Interface edits in a minibinder against a streptococcal DUF3990 protein

The target is a DUF3990 domain-containing protein from Streptococcus.

Target sequence: MKLYHYSTFENFPSIQKEGLKIGSDGFVYLAESHELARAFAYFYGLQAYALFEVDIEPNEISESTDHNAEYFKGLTQKTSAKCYISEHNIPADRVKFIDMFWV

Starting binder: QDFEDLEKITEELTEFAKLVAKILKKGGKKNKKKVKKLMKIVKKIFKDYAKLMEEEKKEDKDDDSDFKRTKKRMEKRLAKALKLAQ

Modelled complex:
Amino acid sequence: MKLYHYSTFENFPSIQKEGLKIGSDGFVYLAESHELARAFAYFYGLQAYALFEVDIEPNEISESTDHNAEYFKGLTQKTSAKCYISEHNIPADRVKFIDMFWV
Amino acid sequence: QDFEDLEKITEELTEFAKLVAKILKKGGKKNKKKVKKLMKIVKKIFKDYAKLMEEEKKEDKDDDSDFKRTKKRMEKRLAKALKLAQ
């Protein structure tokens, strides 16, 4: 399945070379849509970010409920705002740079 | 050889990405036309780097002409972007 991740420009080269590494909380966070990933980047006030598409299997992830889904449904104009976590690093060959954004 | 080239250009891109982030934080809004021109080039540089990663994986053979061509193009764009970013 295809999920989405945003990152700072600073991290772009390492993501392209090494993939997505679990953070200090032990997770990689993935959004169900590119619109949702962009909504998170907006919510956290990022001036610029890179957007990635992640190819991952459903048995490799779990649904996360750490976010306010109703707020993000409103922000994306969608009926769903699901996020997922991976407890493992995601190798670079499963990660594709698709676009970048700035304000 | 190509591994060494890739490590060098990765370091250059990382430093460049930090510079771009600083420009955007310092109020790129005051120089909107310059920032827009810069960011168009940055997107092309990021796409070139992603393409270099794909080409490096294919280069078990003696034919690395695509990698070298993409690397040269990226370096030219990086130089242009650094001039613009002054």

All structures and binding outcomes here were predicted by computer rather than measured.

1. F46→N/M53→R edited the binder's second helix, where F46 lay against the target's F9, F12, F97 and M100, and M53 against its Q16 and K17. The variant's predicted affinity fell sharply, and no reliable bound arrangement emerged. Asparagine probably suited that greasy patch poorly, and arginine may have repelled K17.

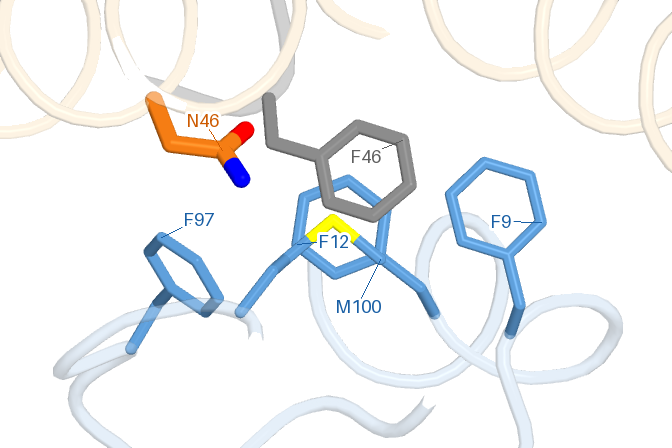
F46→N beside target F9, F12, F97 and M100, with the old side chain gray, the new one orange and the target blue. Only one of the repeated predictions is pictured each time, with dashes for its possible hydrogen bonds; some don't hold up in repeat predictions, and the text doesn't count them.

2. N31→S/A85→M changed a loop residue and a third-helix residue, neither in lasting contact with the target. Against the running best, still the starting design, predicted binding was about a tie. The replacements also stayed clear of the target, which likely explains the indifference.

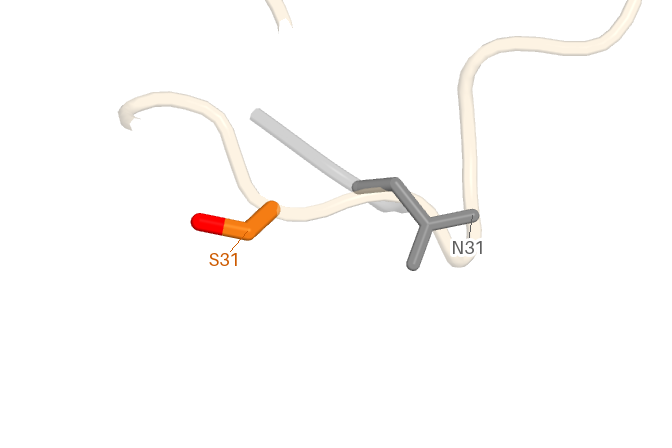
N31→S, with no target residue close enough to draw.

3. E7→I/K29→Y replaced a first-helix glutamate salt-bridged to target K17 and a loop lysine with no regular partner. The edits made predicted binding much weaker. I7 lost the bridge, while Y29 hydrogen-bonded to target Q47. Lost charge pairing may have contributed, but the tyrosine could also have been costly.

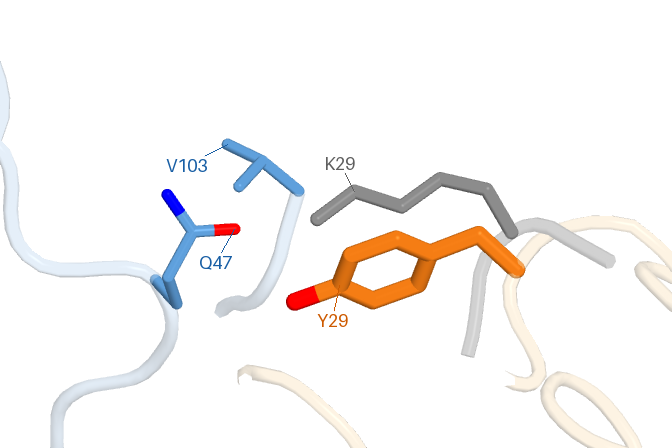
K29→Y with target Q47 and V103.

4. E7→K/L13→M/M53→A altered the same bridge, a first-helix leucine resting on target F12 and P13, and the methionine beside target Q16 and K17. Predicted affinity was roughly maintained. K7 only grazed K17, M13 kept the leucine's partners, and A53 retained Q16. Elsewhere, binder K18 bridged to target E10, Y49 hydrogen-bonded to the target's P13 backbone, and binder A50 reached Q16. These gains may have compensated; the E7 bridge was evidently not indispensable.

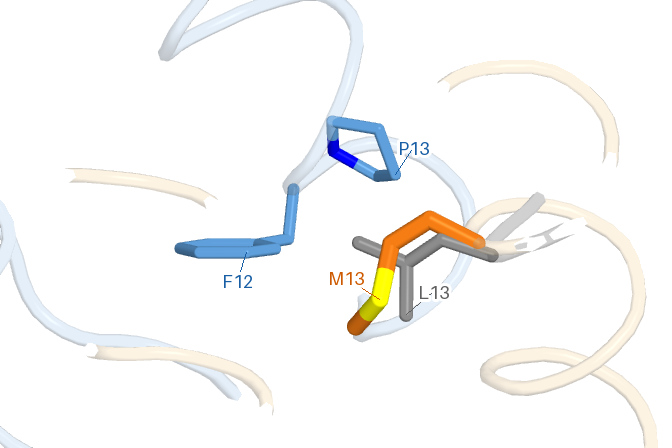
L13→M with target F12 and P13.

5. M39→L/M53→F replaced second-helix methionines, the first touching target F9, M100 and W102, the second Q16 and K17. In predicted binding, the advantage went to the running best. Both replacements kept those partners, though binder K18 left target E10 and some packing appeared elsewhere. Stiffer side chains may have fitted less comfortably, but the contacts gave no clear explanation.

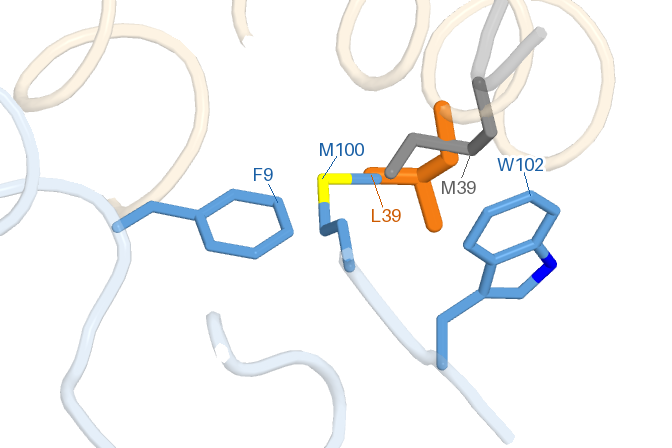
M39→L with target F9, M100 and W102.

6. A17→L/F46→M changed a first-helix alanine touching target F9 and the phenylalanine set against F9, F12, F97 and M100. These edits made predicted binding stronger, and the variant became the running best. L17 extended to target F12 and P13, while M46 kept the ring's partners. Binder K18 also bridged to target E10, and binder A50 met F97. Leucine plausibly filled spare room while flexible methionine adjusted alongside, though neither edit was tested alone.

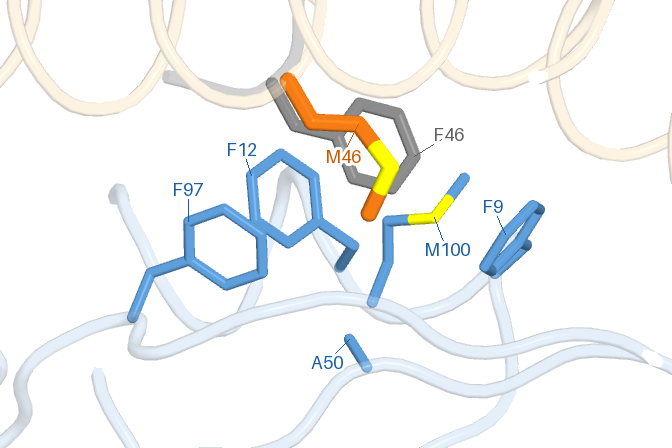
F46→M with target F9, F12, A50, F97 and M100.

7. E7→A/K43→I/K57→Y removed the partner of target K17 and two second-helix lysines: K43, bridged to target D99 and touching M100, and K57, skimming Q16, A92 and D93. Predicted affinity decreased. I43 lay against F97, D99 and M100, and Y57 against A92 and D93, but the salt bridges from binder positions 7, 18 and 43 all vanished. The added packing apparently could not replace them.

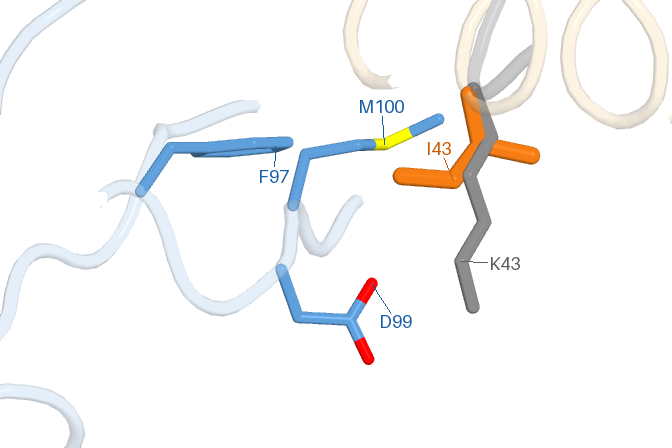
K43→I with target F97, D99 and M100.

8. M53→L/K57→D changed the methionine next to target Q16 and K17 and the lysine at the fringe of Q16, A92 and D93. Predicted binding was about level with the running best. L53 kept both partners and D57 had none, while binder K18 lost its bridge and binder A50 left F97. Those contacts seemed dispensable here.

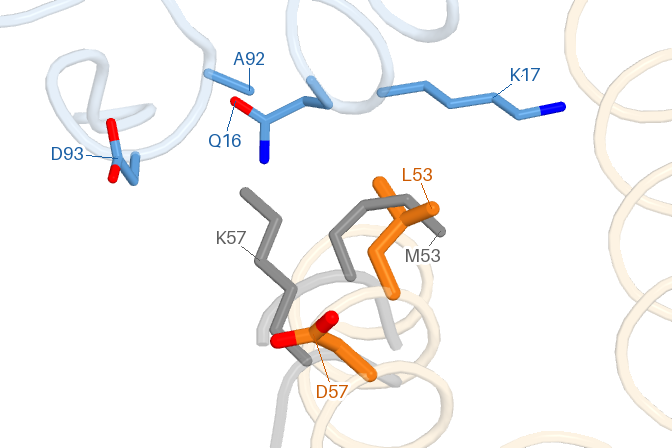
M53→L/K57→D with target Q16, K17, A92 and D93.

9. L13→P/L17→Q/M46→L replaced binder residues that together covered target F9, F12, P13, F97 and M100. The edits made predicted binding far weaker, and no dependable complex was modelled. Proline probably disrupted the first helix, and glutamine brought a polar group to a hydrophobic surface. The effect of L46 could not be separated out.

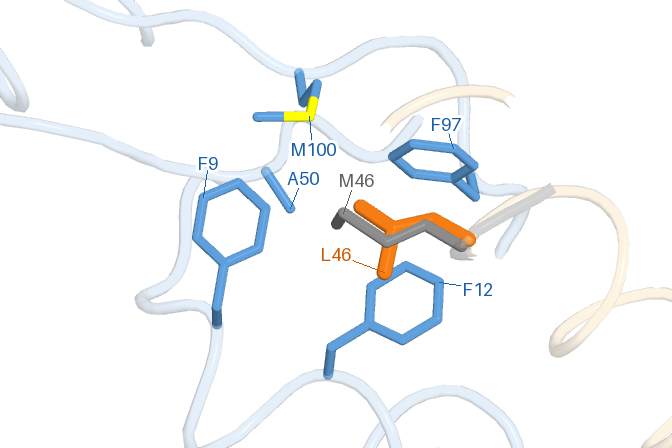
M46→L with target F9, F12, A50, F97 and M100.

10. L13→F/M53→S edited the binder's contacts with target F12 and P13, and with Q16 and K17, respectively. The variant's predicted affinity dropped. F13 kept its partners and S53 held only Q16, while binder L17 lost F12, V42 lost M100 and K18 lost its bridge. The larger ring may have displaced its neighbours, or serine may have weakened the helix.

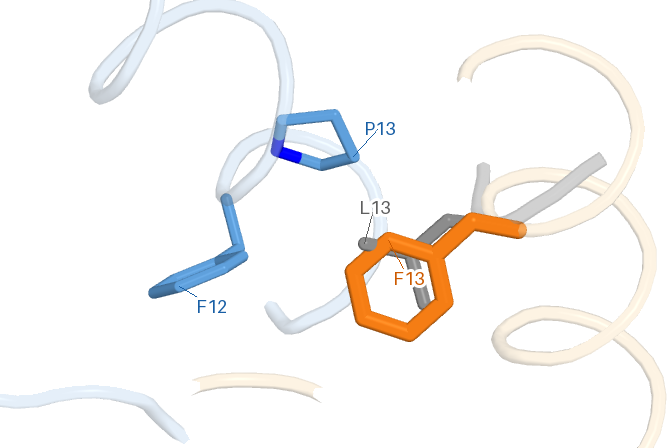
L13→F with target F12 and P13.

11. K25→L/A50→S changed a first-helix lysine brushing target Q47 and a second-helix alanine touching target F97. Compared with the running best, predicted binding was essentially tied. L25 settled against Q47, and S50 hydrogen-bonded to target Q16 while keeping F97. The new hydrogen bond may simply have replaced one with water.

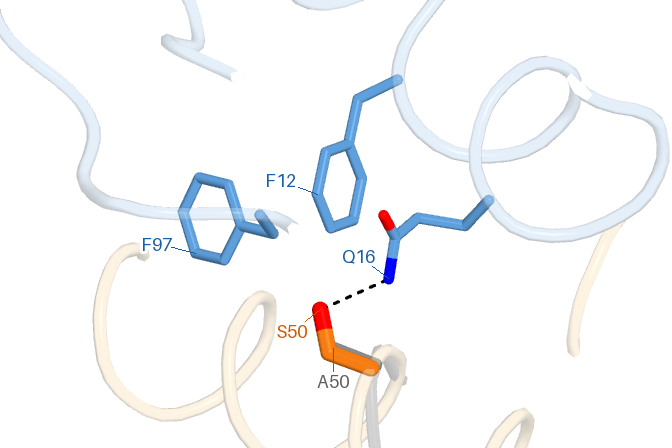
A50→S with target F12, Q16 and F97.

12. K32→R/K43→R/K47→F replaced second-helix lysines: K32 had no stable partner, K43 paired with target D99 and touched M100, and K47 just reached F97. The edits strengthened predicted binding, giving a new running best. R32 lay against target W102, R43 preserved the bridge and the M100 contact, and F47 covered F97, I98 and D99. Covering more of this target strand without sacrificing the charge pair was the likely benefit.

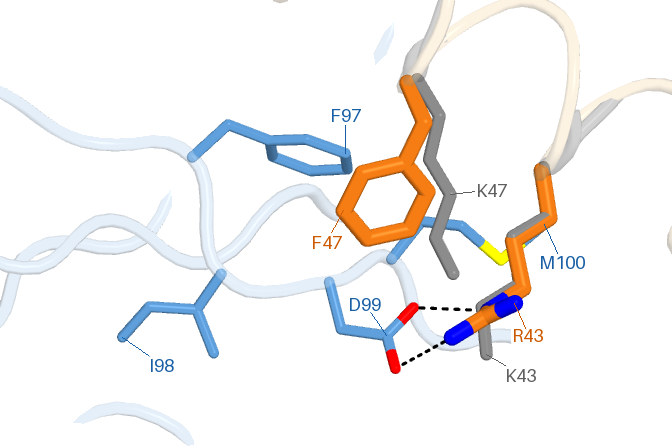
K43→R/K47→F with target F97, I98, D99 and M100.

13. R32→F/M39→Q/F47→M changed the arginine on target W102, the methionine on F9, M100 and W102, and the ring over F97, I98 and D99. Predicted affinity declined. F32 had no lasting partner, Q39 kept only W102, and M47 lost I98. Binder K36 also left W102, although V42 reached it. Thinner hydrophobic coverage was a plausible cause.

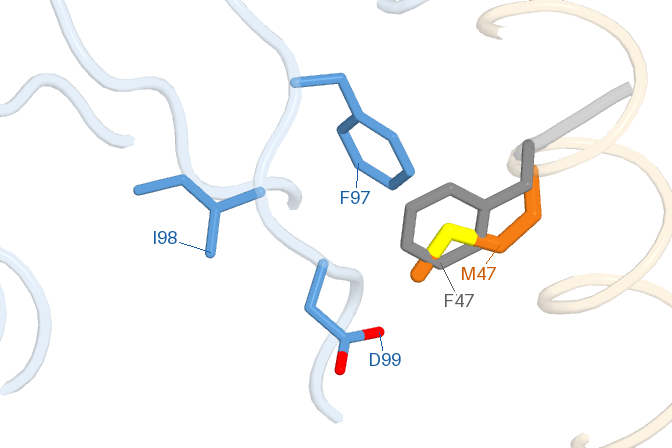
F47→M with target F97, I98 and D99.

14. L17→Y/K18→H/M46→A edited the leucine on target F9, F12 and P13, the lysine beside E10, and the methionine on F9, F12, F97 and M100. Neither this variant nor the running best had a clear predicted advantage. Y17 additionally reached E10 and M100, H18 stayed by E10, and A46 lost F9. Binder L24 and R32 left W102. The tyrosine may have occupied space freed by the alanine, making a roughly even trade.

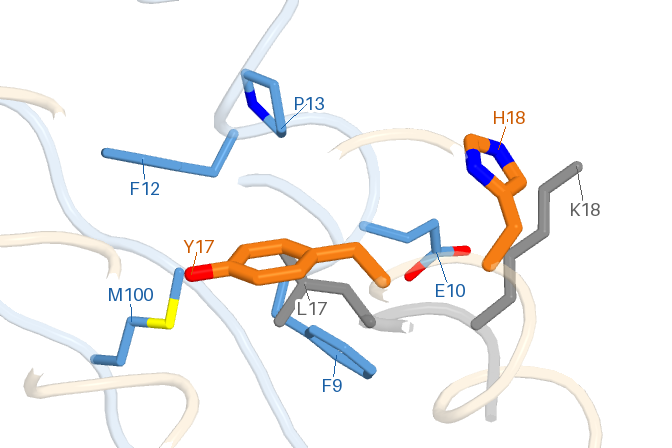
L17→Y/K18→H with target F9, E10, F12, P13 and M100.

15. L17→M/K36→M changed that same leucine and a second-helix lysine leaning on target W102. The edits left predicted binding little different. M17 touched only target F9, and M36 stayed on W102. Methionine can probably mimic lysine's long hydrocarbon stem, but the contacts did not explain why losing F12 and P13 was tolerated.

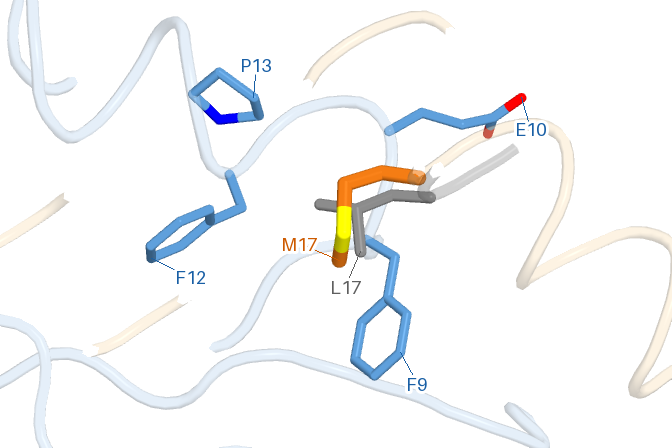
L17→M with target F9, E10, F12 and P13.

16. K8→R/M53→V replaced a first-helix lysine without a consistent partner and the methionine against target Q16 and K17. Predicted affinity increased, and this variant became the running best. R8 remained off the interface, and V53 only skimmed Q16 and K17. These contacts did not account for the gain, which could have come from either edit.

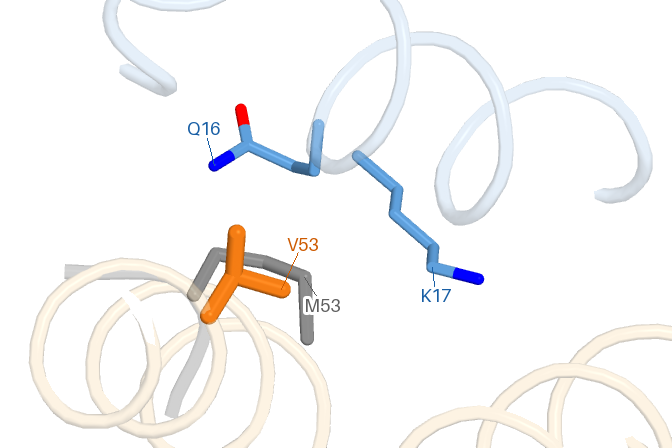
M53→V with target Q16 and K17.

17. T14→S/K36→L/F47→V changed a first-helix threonine grazing target E10 and P13, the lysine on W102, and the ring over F97, I98 and D99. The predicted comparison favored the running best. S14 hydrogen-bonded to the E10 backbone and L36 kept W102, but V47 scarcely reached F97. As in variant 13, removing the ring uncovered part of the strand, a likely contributor.

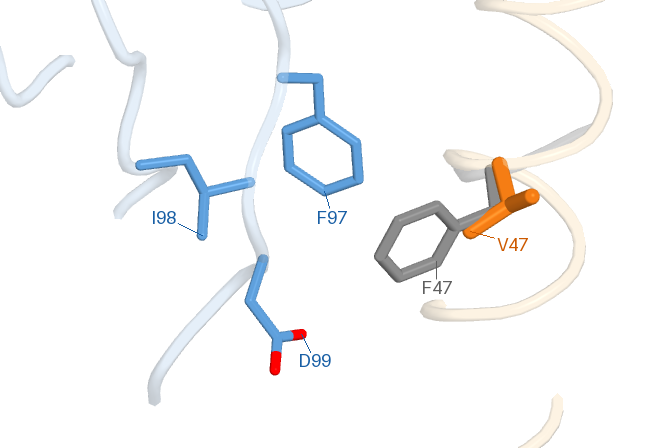
F47→V with target F97, I98 and D99.

18. L17→I/A50→Y edited the binder's leucine on target F9, F12 and P13 and its alanine, now touching Q16 and F97. The pair made predicted binding weaker. I17 traded F12 for E10, and Y50 kept the alanine's partners. Binder L24 left W102, its backbone hydrogen-bonding to Q47, and M39 left M100. Isoleucine's branching or tyrosine's bulk may have shifted the helices.

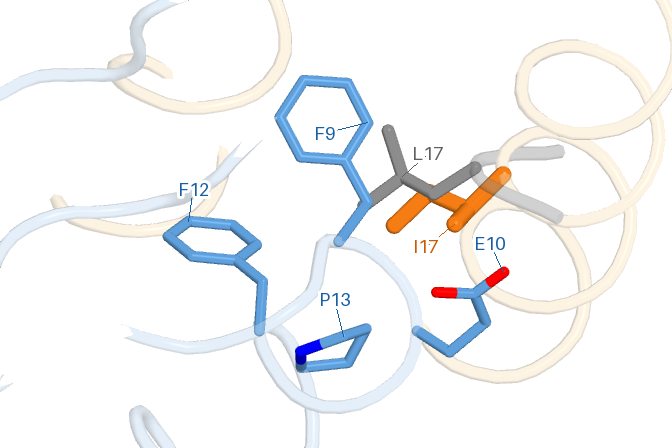
L17→I with target F9, E10, F12 and P13.

19. L17→W/Y49→F/K57→Y changed that leucine, a second-helix tyrosine on target F12, P13 and Q16, and the lysine near K17, A92 and D93. Predicted affinity went down. W17 hydrogen-bonded to the F9 backbone and touched E10 but lost F12 and P13, as did binder L13. F49 added target K17, whose backbone hydrogen-bonded to Y57. With M46 still present, tryptophan may have been too large to seat properly.

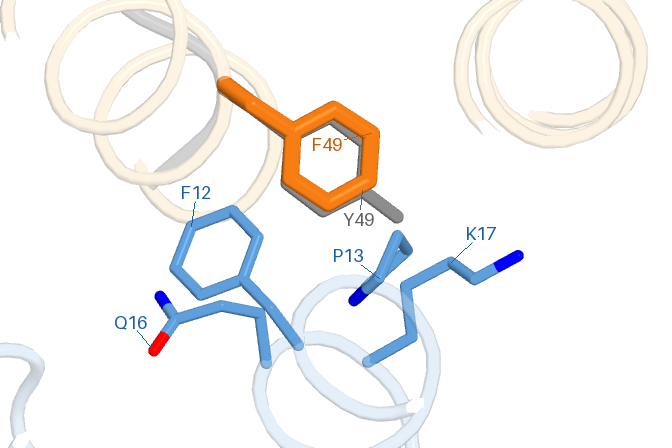
Y49→F with target F12, P13, Q16 and K17.

The best design overall was variant 16, which carried K8→R/A17→L/K32→R/K43→R/F46→M/K47→F/M53→V. It was predicted to bind far better than the starting design, with a confidently modelled interface.

Final binder: QDFEDLERITEELTEFLKLVAKILKKGGKKNRKKVKKLMKIVRKIMFDYAKLVEEEKKEDKDDDSDFKRTKKRMEKRLAKALKLAQ

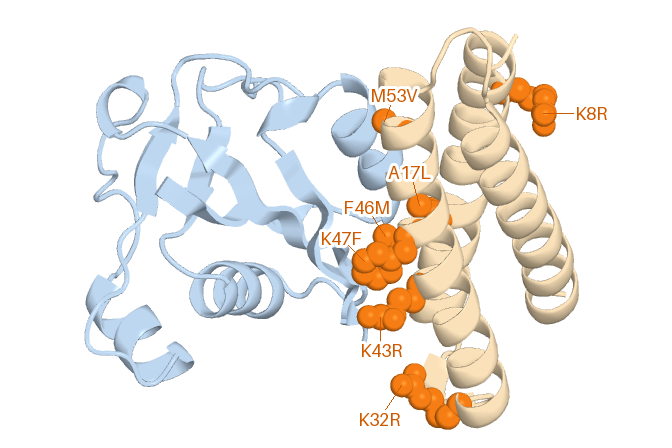
The final complex, with the target pale blue, the binder pale orange and side chains that differ from the start as orange spheres.

The predictions favor two binder helices covering the target's hydrophobic F9, F12, P13, F97, M100 and W102. Binder L13, L17, V20, M39, V42, M46 and Y49 carry the centre, which appears to want mostly medium-sized nonpolar side chains around that tyrosine. Positions 17 and 46 seem to share space: a ring at 17 was tolerated alongside alanine at 46. Along the target's 97–100 strand, the favored combination is an aromatic ring at binder 47 and a positive charge at 43 facing D99. Binder L24, R32, V35 and K36 cover W102, largely calling for hydrocarbon surface. At the rim, the predictions favor a small residue at binder 50 and a compact nonpolar one at 53, while the bridge from E7 to target K17 looks negotiable.

Features to avoid, judging from grouped edits, are proline in the first helix, polar amides at binder 17, 39 or 46, extra bulk at 13, 17 or 50 without room made for it, and losing several salt bridges together. New hydrogen bonds alone were no guide to better predicted binding.